# Designing a minibinder against Group 1 truncated hemoglobin

The target is Group 1 truncated hemoglobin.

Target sequence: MMTRWLRYSLLCVLTLSACATTQPRQTLYEELGGQPGIEALVETMLSRIADDPRIVEHFARVNIVMLNERLVQKFCHVADGPCPDTAKSMAQAHQHMAIREDDFNALVEDLNWAMDQRNIPRRTQNRLLARLAAMHGEIVNH

Starting binder sequence: MEMELTKEDEELLEKLRKEFPHLEPFFRLANYAKKKGRKLAYLLNVYQLFKLIYKKLKKKGDKLVEEVKKVVEKYEKYFNELEKEKQ

The two are predicted to dock like this:
């Protein structure tokens, strides 16, 4: 015959398990697959850009290896990854690239294509795009 | 002072391109610059590609590391001399 104390002990164990929401919310960085995932995304994006006559010239006239490194660092930072903010360096790079609003839209289209190719979930894609859109007015509209 | 990619360097670069498929976008963007007659941009990115590949080969202990190192040093000397002439 089970005692009242034994039944209370069983219920406490079950309620503790049900109340345990111990899983921390994933950063966007983790959802993108961390450093390797972001590197693969930028690689895929640059592959698409290489076939995009609207913007390929902007990328082909610069140090492409350095541009790749800066893109990876920027996505890592924007995604709350363990990367320092390089915003001052990116501001200086803007003068060199002379990116127009139409060119920015083409970049976003190529990024969207790359995220689809990498099978990044739509929710995760929208999180990244929302953060990048917040930067859009500060970079392009001036 | 003009520099050209030698046939030996081109053959080596093409061999390495096949070994490093994740670098394919860099090769395509560099080759676009070549196609458009942007010779200095092409050579700069060929140099940067050889540098990146050298680092990867060294990490792997690949037998090609010494051959690639020689090419990197050749291009590094060229770009250093070019930078001095601009001053």
């Amino acid at each position: 015959m089970m005692t009242r104390w034994l039944r209370y002990s069983l219920l406490c164990v079950l309620t503790l398990s049900a109340c345990a929401t111990t899983q921390p919310r994933q950063t966007l960085y983790e959802e993108l697959g961390g450093q390797p995932g972001i590197e693969a995304l930028v690689e895929t994006m640059l592959s698409r850009i290489a076939d995009d006559p609207r913007i390929v010239e902007h990328f082909a006239r610069v140090n492409i290896v350095m541009l790749n490194e800066r893109l990876v660092q920027k996505f890592c930072h924007v995604a709350d990854g363990p990367c320092p903010d390089t915003a001052k360096s990116m501001a200086q790079a803007h003068q060199h690239m002379a990116i127009r609003e139409d060119d920015f839209n083409a970049l976003v289209e190529d990024l969207n294509w790359a995220m689809d190719q990498r099978n990044i979930p739509r929710r995760t894609q929208n999180r990244l795009l929302a953060r990048l859109a917040a930067m859009h007015g500060e970079i392009v509209n001036h | 002072m003009e520099m050209e990619l030698t046939k030996e360097d081109e053959e080596l670069l093409e061999k390495l391109r096949k070994e490093f498929p994740h670098l394919e976008p860099f090769f395509r963007l560099a080759n676009y610059a070549k196609k458009k007659g942007r010779k200095l941009a092409y050579l700069l990115n060929v140099y940067q590609l050889f540098k990146l590949i050298y680092k990867k080969l060294k990490k792997k202990g690949d037998k090609l590391v010494e051959e690639v190192k020689k090419v990197v040093e050749k291009y590094e000397k060229y770009f250093n001399e070019l930078e001095k002439e601009k001053q």

Nothing here is measured; every structure and every effect on binding is a prediction.

## Helix 2 and the target surface around Ala50

Provided L29F is present, the binder's predicted hold is far looser than that of the parent sequence, the best design so far. Leu29, on the binder's helix 2, rests against target Ala50 and Ile64. With phenylalanine there, no reliable bound arrangement emerges, perhaps because the rigid ring fits this hydrophobic spot poorly.

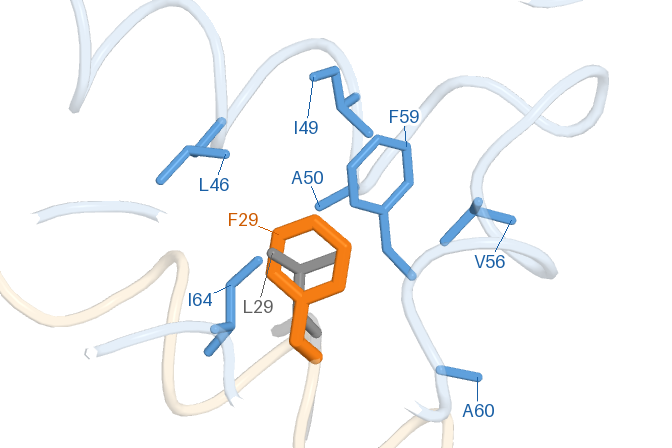
L29F near target Ala50, Phe59 and Ile64, with the old side chain gray, the new one orange and target residues blue. Only one of the repeated predictions is pictured each time, with dashes for its possible hydrogen bonds; the discussion ignores those that don't recur across predictions.

The Y32W variant is set against the parent sequence, and its predicted binding is inferior. Further along helix 2, tryptophan meets the same target residues as tyrosine: Val56, Glu57 and Ala60. Binder Asn45 even gains a hydrogen bond to the backbone of target Ala60, and binder Gln48 one to target Asn63. These contacts do not explain the decline.

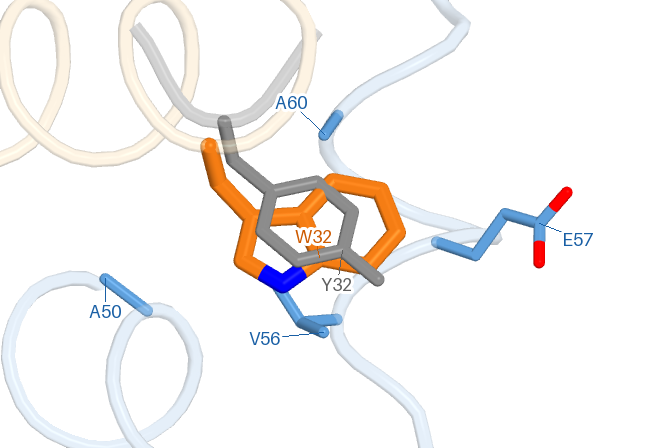
Y32W with target Val56, Glu57 and Ala60.

As long as A33N is included, the binder is expected to underperform the parent sequence by a wide margin. Binder Ala33 only grazes target Ala60, and the variant cannot be placed dependably on the target. A larger, polar side chain may lack both room and a hydrogen-bonding partner here.

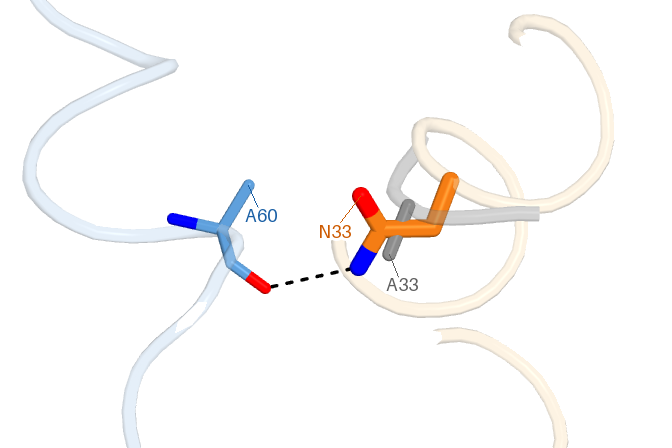
A33N with target Ala60.

Computationally, the binder carrying R28N binds much less favorably than the parent sequence. From helix 2, Arg28 forms a salt bridge with target Asp51, hydrogen-bonds to Ser47, including its backbone, and lies against Ala50. Asparagine is short and uncharged, so it probably cannot replace this anchor, and no convincing complex is obtained.

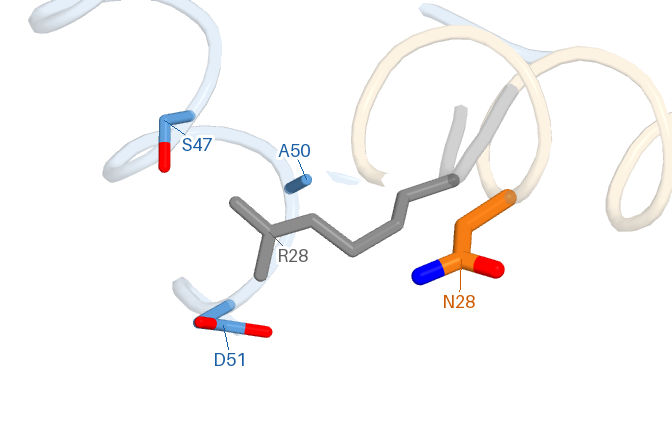
R28N with target Ser47, Ala50 and Asp51.

Judged against the parent sequence, L29I confers improved predicted binding. Isoleucine keeps leucine's contacts with target Ala50 and Ile64 and adds Leu46, Phe59 and Ala60. Binder Ala33 also settles against target Ala60, while binder Pro25 leaves target Glu43. The two side chains are the same size, so branching nearer the backbone seems to suit this hydrophobic patch. L29I is carried forward.

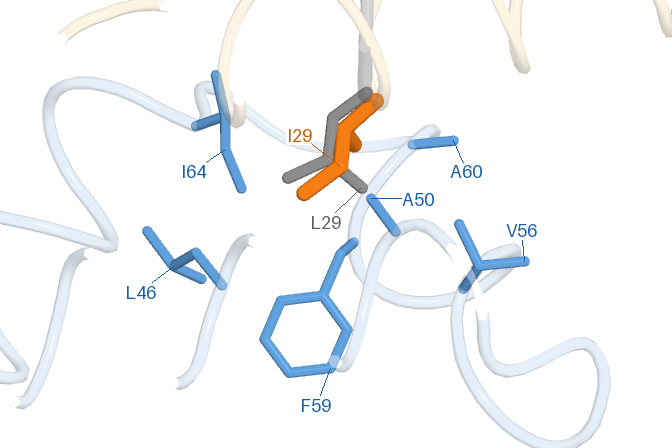
L29I with target Leu46, Ala50, Phe59, Ala60 and Ile64.

## The flanks near target Arg61 and Glu43

The variant combining R38M and I53L is built from the new parent sequence and is predicted to be the stronger binder. In a binder loop, Arg38 makes a salt bridge with target Glu57 but also sits beside the positive charge of target Arg61. Neutral methionine lies against Glu57, Ala60 and Arg61, while binder Ala33 loses its contact with target Ala60. Position 53, on helix 3, makes no lasting target contact with either side chain. Relief of charge repulsion is a plausible explanation, but the two mutations are not tested separately. Both are carried forward.

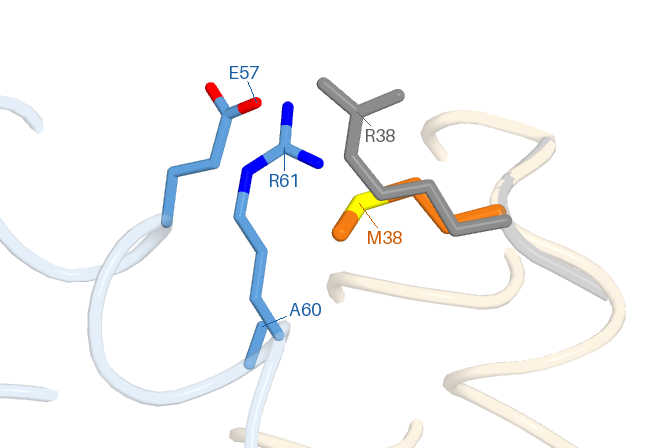
R38M with target Glu57, Ala60 and Arg61.

Provided P21K is present, the binder's predicted hold stays about the same. Proline and lysine alike only brush target Glu43 from helix 2, and the new positive charge forms no salt bridge. Neighboring binder His22 loses its hydrogen bond and packing with Glu43 at no evident overall cost. The parent sequence is kept.

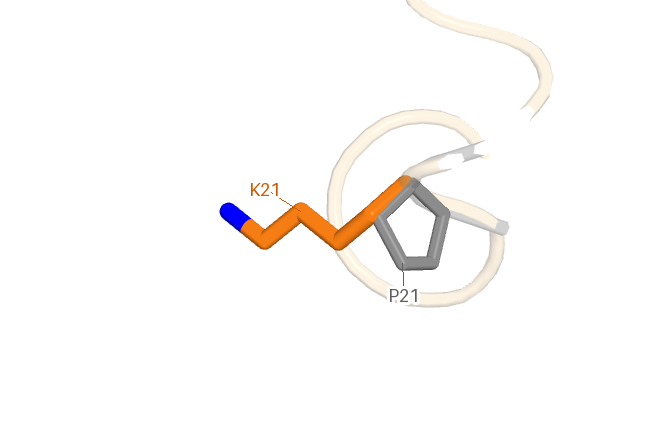
P21K, with no target residue close enough to be drawn.

## Where helices 2 and 3 meet target Ile64

The F26L variant is set against the parent sequence, and its predicted binding is superior. Binder Phe26, on helix 2, touches target Leu46, Ile64, Val65 and Asn68, whereas leucine retains only Asn68. On helix 3, however, binder Asn45 gains packing against target Ile64, and binder Leu49 against target Val65. Removing the ring may let that helix seat better, so a mutation can help while losing contacts of its own. F26L joins the parent sequence.

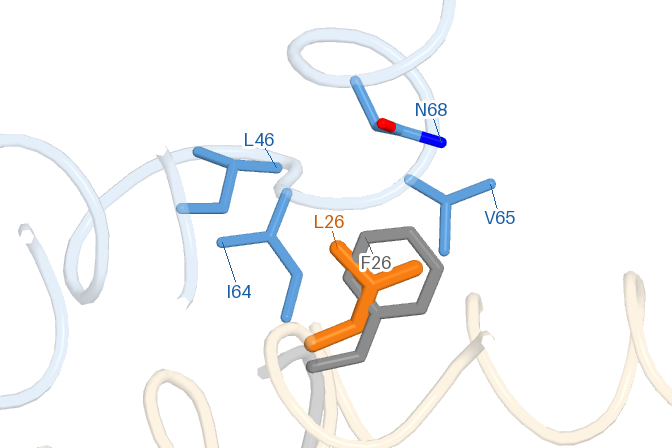
F26L with target Leu46, Ile64, Val65 and Asn68.

As long as I29F is included, the binder is expected to underperform the parent sequence. In this background phenylalanine does yield a bound model, keeping all of isoleucine's partners and adding target Ile49 and Val56. Binder Ala41 also packs against target Arg61. Wider contact need not mean better fit, and the ring may crowd a site that isoleucine fills comfortably.

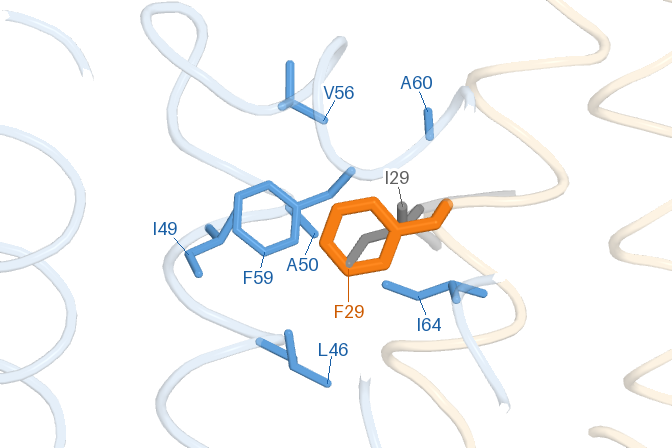
I29F with target Leu46, Ile49, Ala50, Val56, Phe59, Ala60 and Ile64.

Computationally, the binder carrying L44E binds comparably to the parent sequence, which is retained. Leu44, on the binder's helix 3, skims target Val62 and Asn63, and glutamate makes no persistent contact. The position probably lies far enough toward solvent to accept a charge.

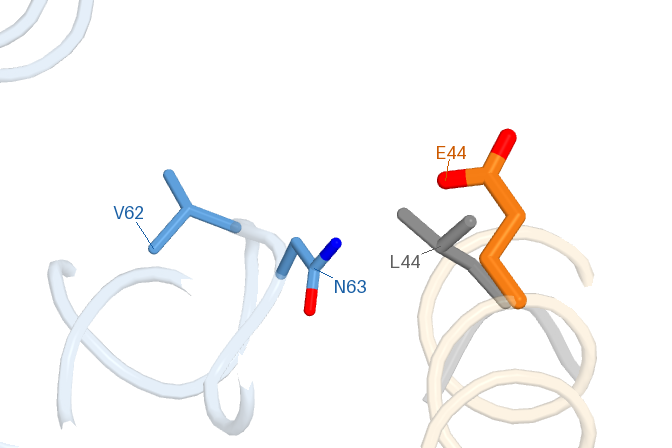
L44E with target Val62 and Asn63.

Judged against the parent sequence, L26M confers essentially no change in predicted binding. Methionine keeps leucine's contact with target Asn68 and also reaches Ile64 and Val65, as phenylalanine did. That it matches leucine suggests the earlier drawback lay in the rigid ring, with the contacts themselves mattering little. Leu26 stays.

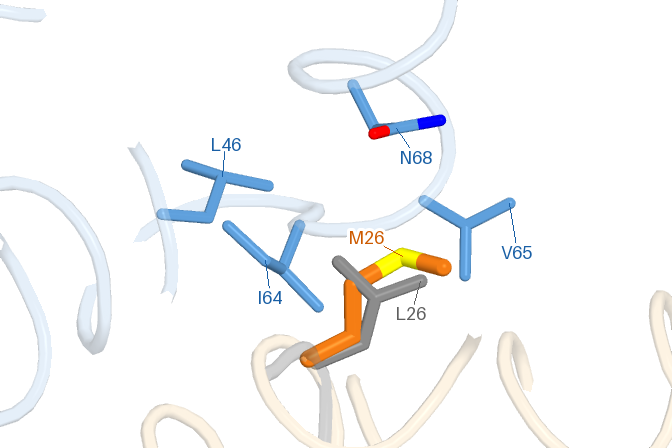
L26M with target Leu46, Ile64, Val65 and Asn68.

The variant combining I29M and A41I is built from the parent sequence and is predicted to be much the weaker binder. Met29 keeps isoleucine's partners and adds target Ile49. On helix 3, Ala41 lightly touches target Ala60 and Arg61, while the bulkier Ile41 presses against Arg61. Target Val65 loses binder Leu49 and gains binder Leu26, hinting that the helices shift. Either mutation, or both, could be responsible.

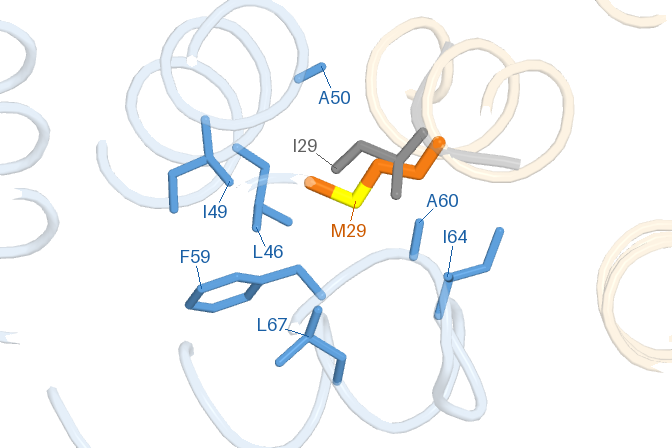
I29M with target Leu46, Ile49, Ala50, Phe59, Ala60 and Ile64.

## The binding face from target Ala60 to Glu43

Provided I29S is present, the binder's predicted hold loosens sharply. Ile29 spans target Leu46, Ala50, Phe59, Ala60 and Ile64, and with serine no trustworthy complex is found. So small and polar a residue would likely leave a cavity and place a hydroxyl among nonpolar groups.

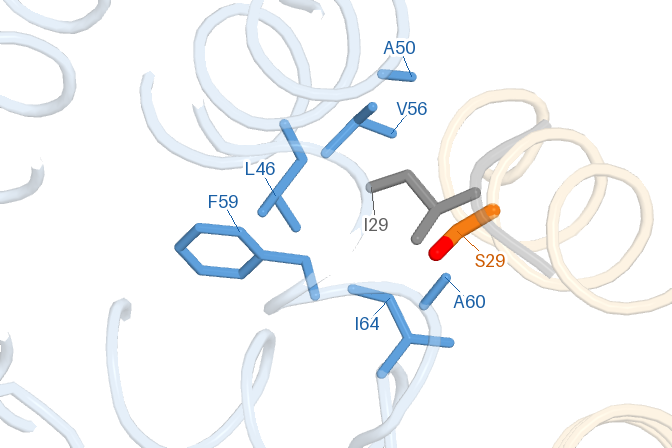
I29S with target Leu46, Ala50, Phe59, Ala60 and Ile64.

The Y32N variant is set against the parent sequence, and its predicted binding is practically indistinguishable. Asparagine keeps tyrosine's contacts with target Val56 and Ala60 but gives up Glu57. Binder Lys36 now packs against that glutamate and forms a salt bridge with it, and binder Ala41 meets target Arg61. These gains may offset the missing ring. Tyr32 remains in the parent sequence.

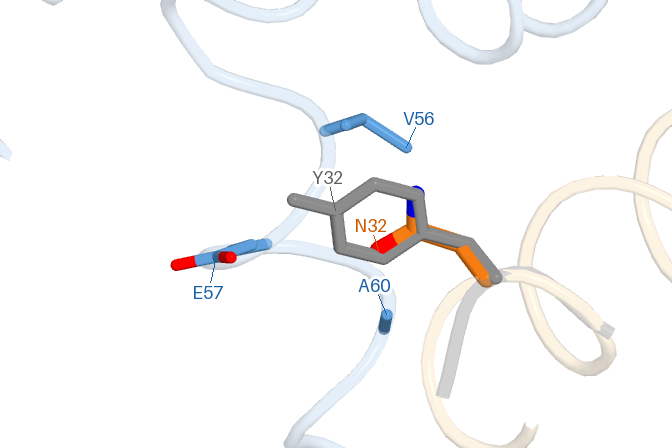
Y32N with target Val56, Glu57 and Ala60.

As long as I29L and L44I are included, the binder is expected to fall short of the parent sequence. Leu29 keeps target Ala50, Phe59, Ala60 and Ile64 but loses Leu46. Ile44 gives up leucine's faint contact with target Val62 and Asn63, and binder Leu49 moves from target Val65 to Ile64. The earlier preference for isoleucine points toward position 29, although this pair cannot separate the causes.

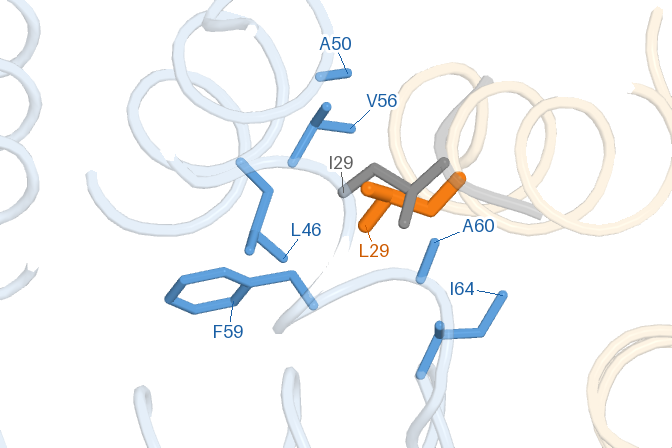
I29L with target Leu46, Ala50, Phe59, Ala60 and Ile64.

Computationally, the binder carrying P25H binds about as well as the parent sequence. On helix 2, histidine lies against target Glu43, Leu46 and Ser47, as proline does, and adds a hydrogen bond to Asn68. That bond may merely replace one with water, bringing no net gain. Pro25 is kept.

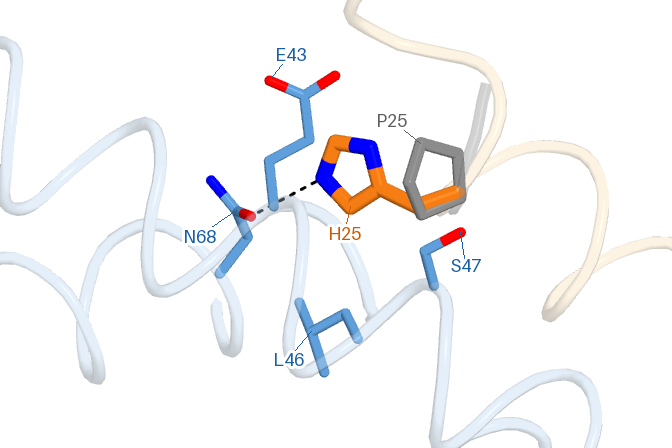
P25H with target Glu43, Leu46, Ser47 and Asn68.

## The whole interface

The best design carries F26L, L29I, R38M and I53L. It is predicted to bind far better than the starting sequence, and its interface is modelled with confidence.

Final binder sequence: MEMELTKEDEELLEKLRKEFPHLEPLFRIANYAKKKGMKLAYLLNVYQLFKLLYKKLKKKGDKLVEEVKKVVEKYEKYFNELEKEKQ

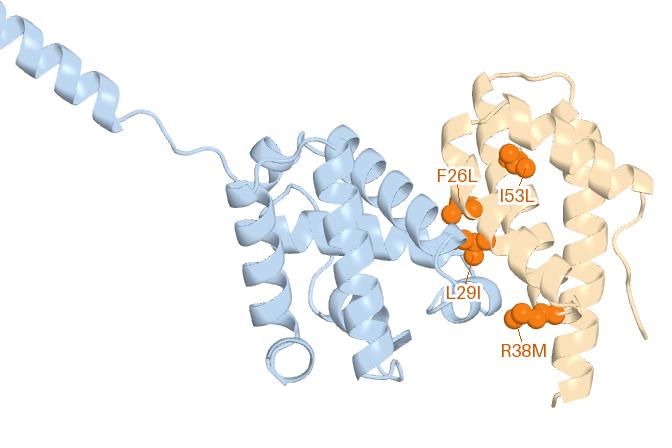
The final complex, with the target pale blue, the binder pale orange and side chains that differ from the start as orange spheres.

The predictions favor a hydrophobic center with polar anchors beside it. Binder position 29 does best with isoleucine, facing target Leu46, Ala50, Phe59, Ala60 and Ile64. Binder Arg28 supplies the long, positive side chain that reaches target Ser47 and Asp51. Leucine or methionine is preferred at binder position 26, and neutral Met38 beside target Arg61 is favored, at least together with Leu53. On helix 3, Asn45 hydrogen-bonds to the backbone of target Ala60, Val62 and Ile64, Gln48 bonds to target Asn63, and Leu49 and Leu52 cover target Val65, though none of these binder residues is itself varied.

There is some freedom elsewhere in the binder, which tolerates Lys21, His25, Asn32 and Glu44 individually. The predictions argue against phenylalanine at 26 or 29, serine at 29, tryptophan at 32, asparagine at 28 or 33, and the pairing of Met29 with Ile41. Overall, they favor side chains that fit the available space over those that simply touch more of the target.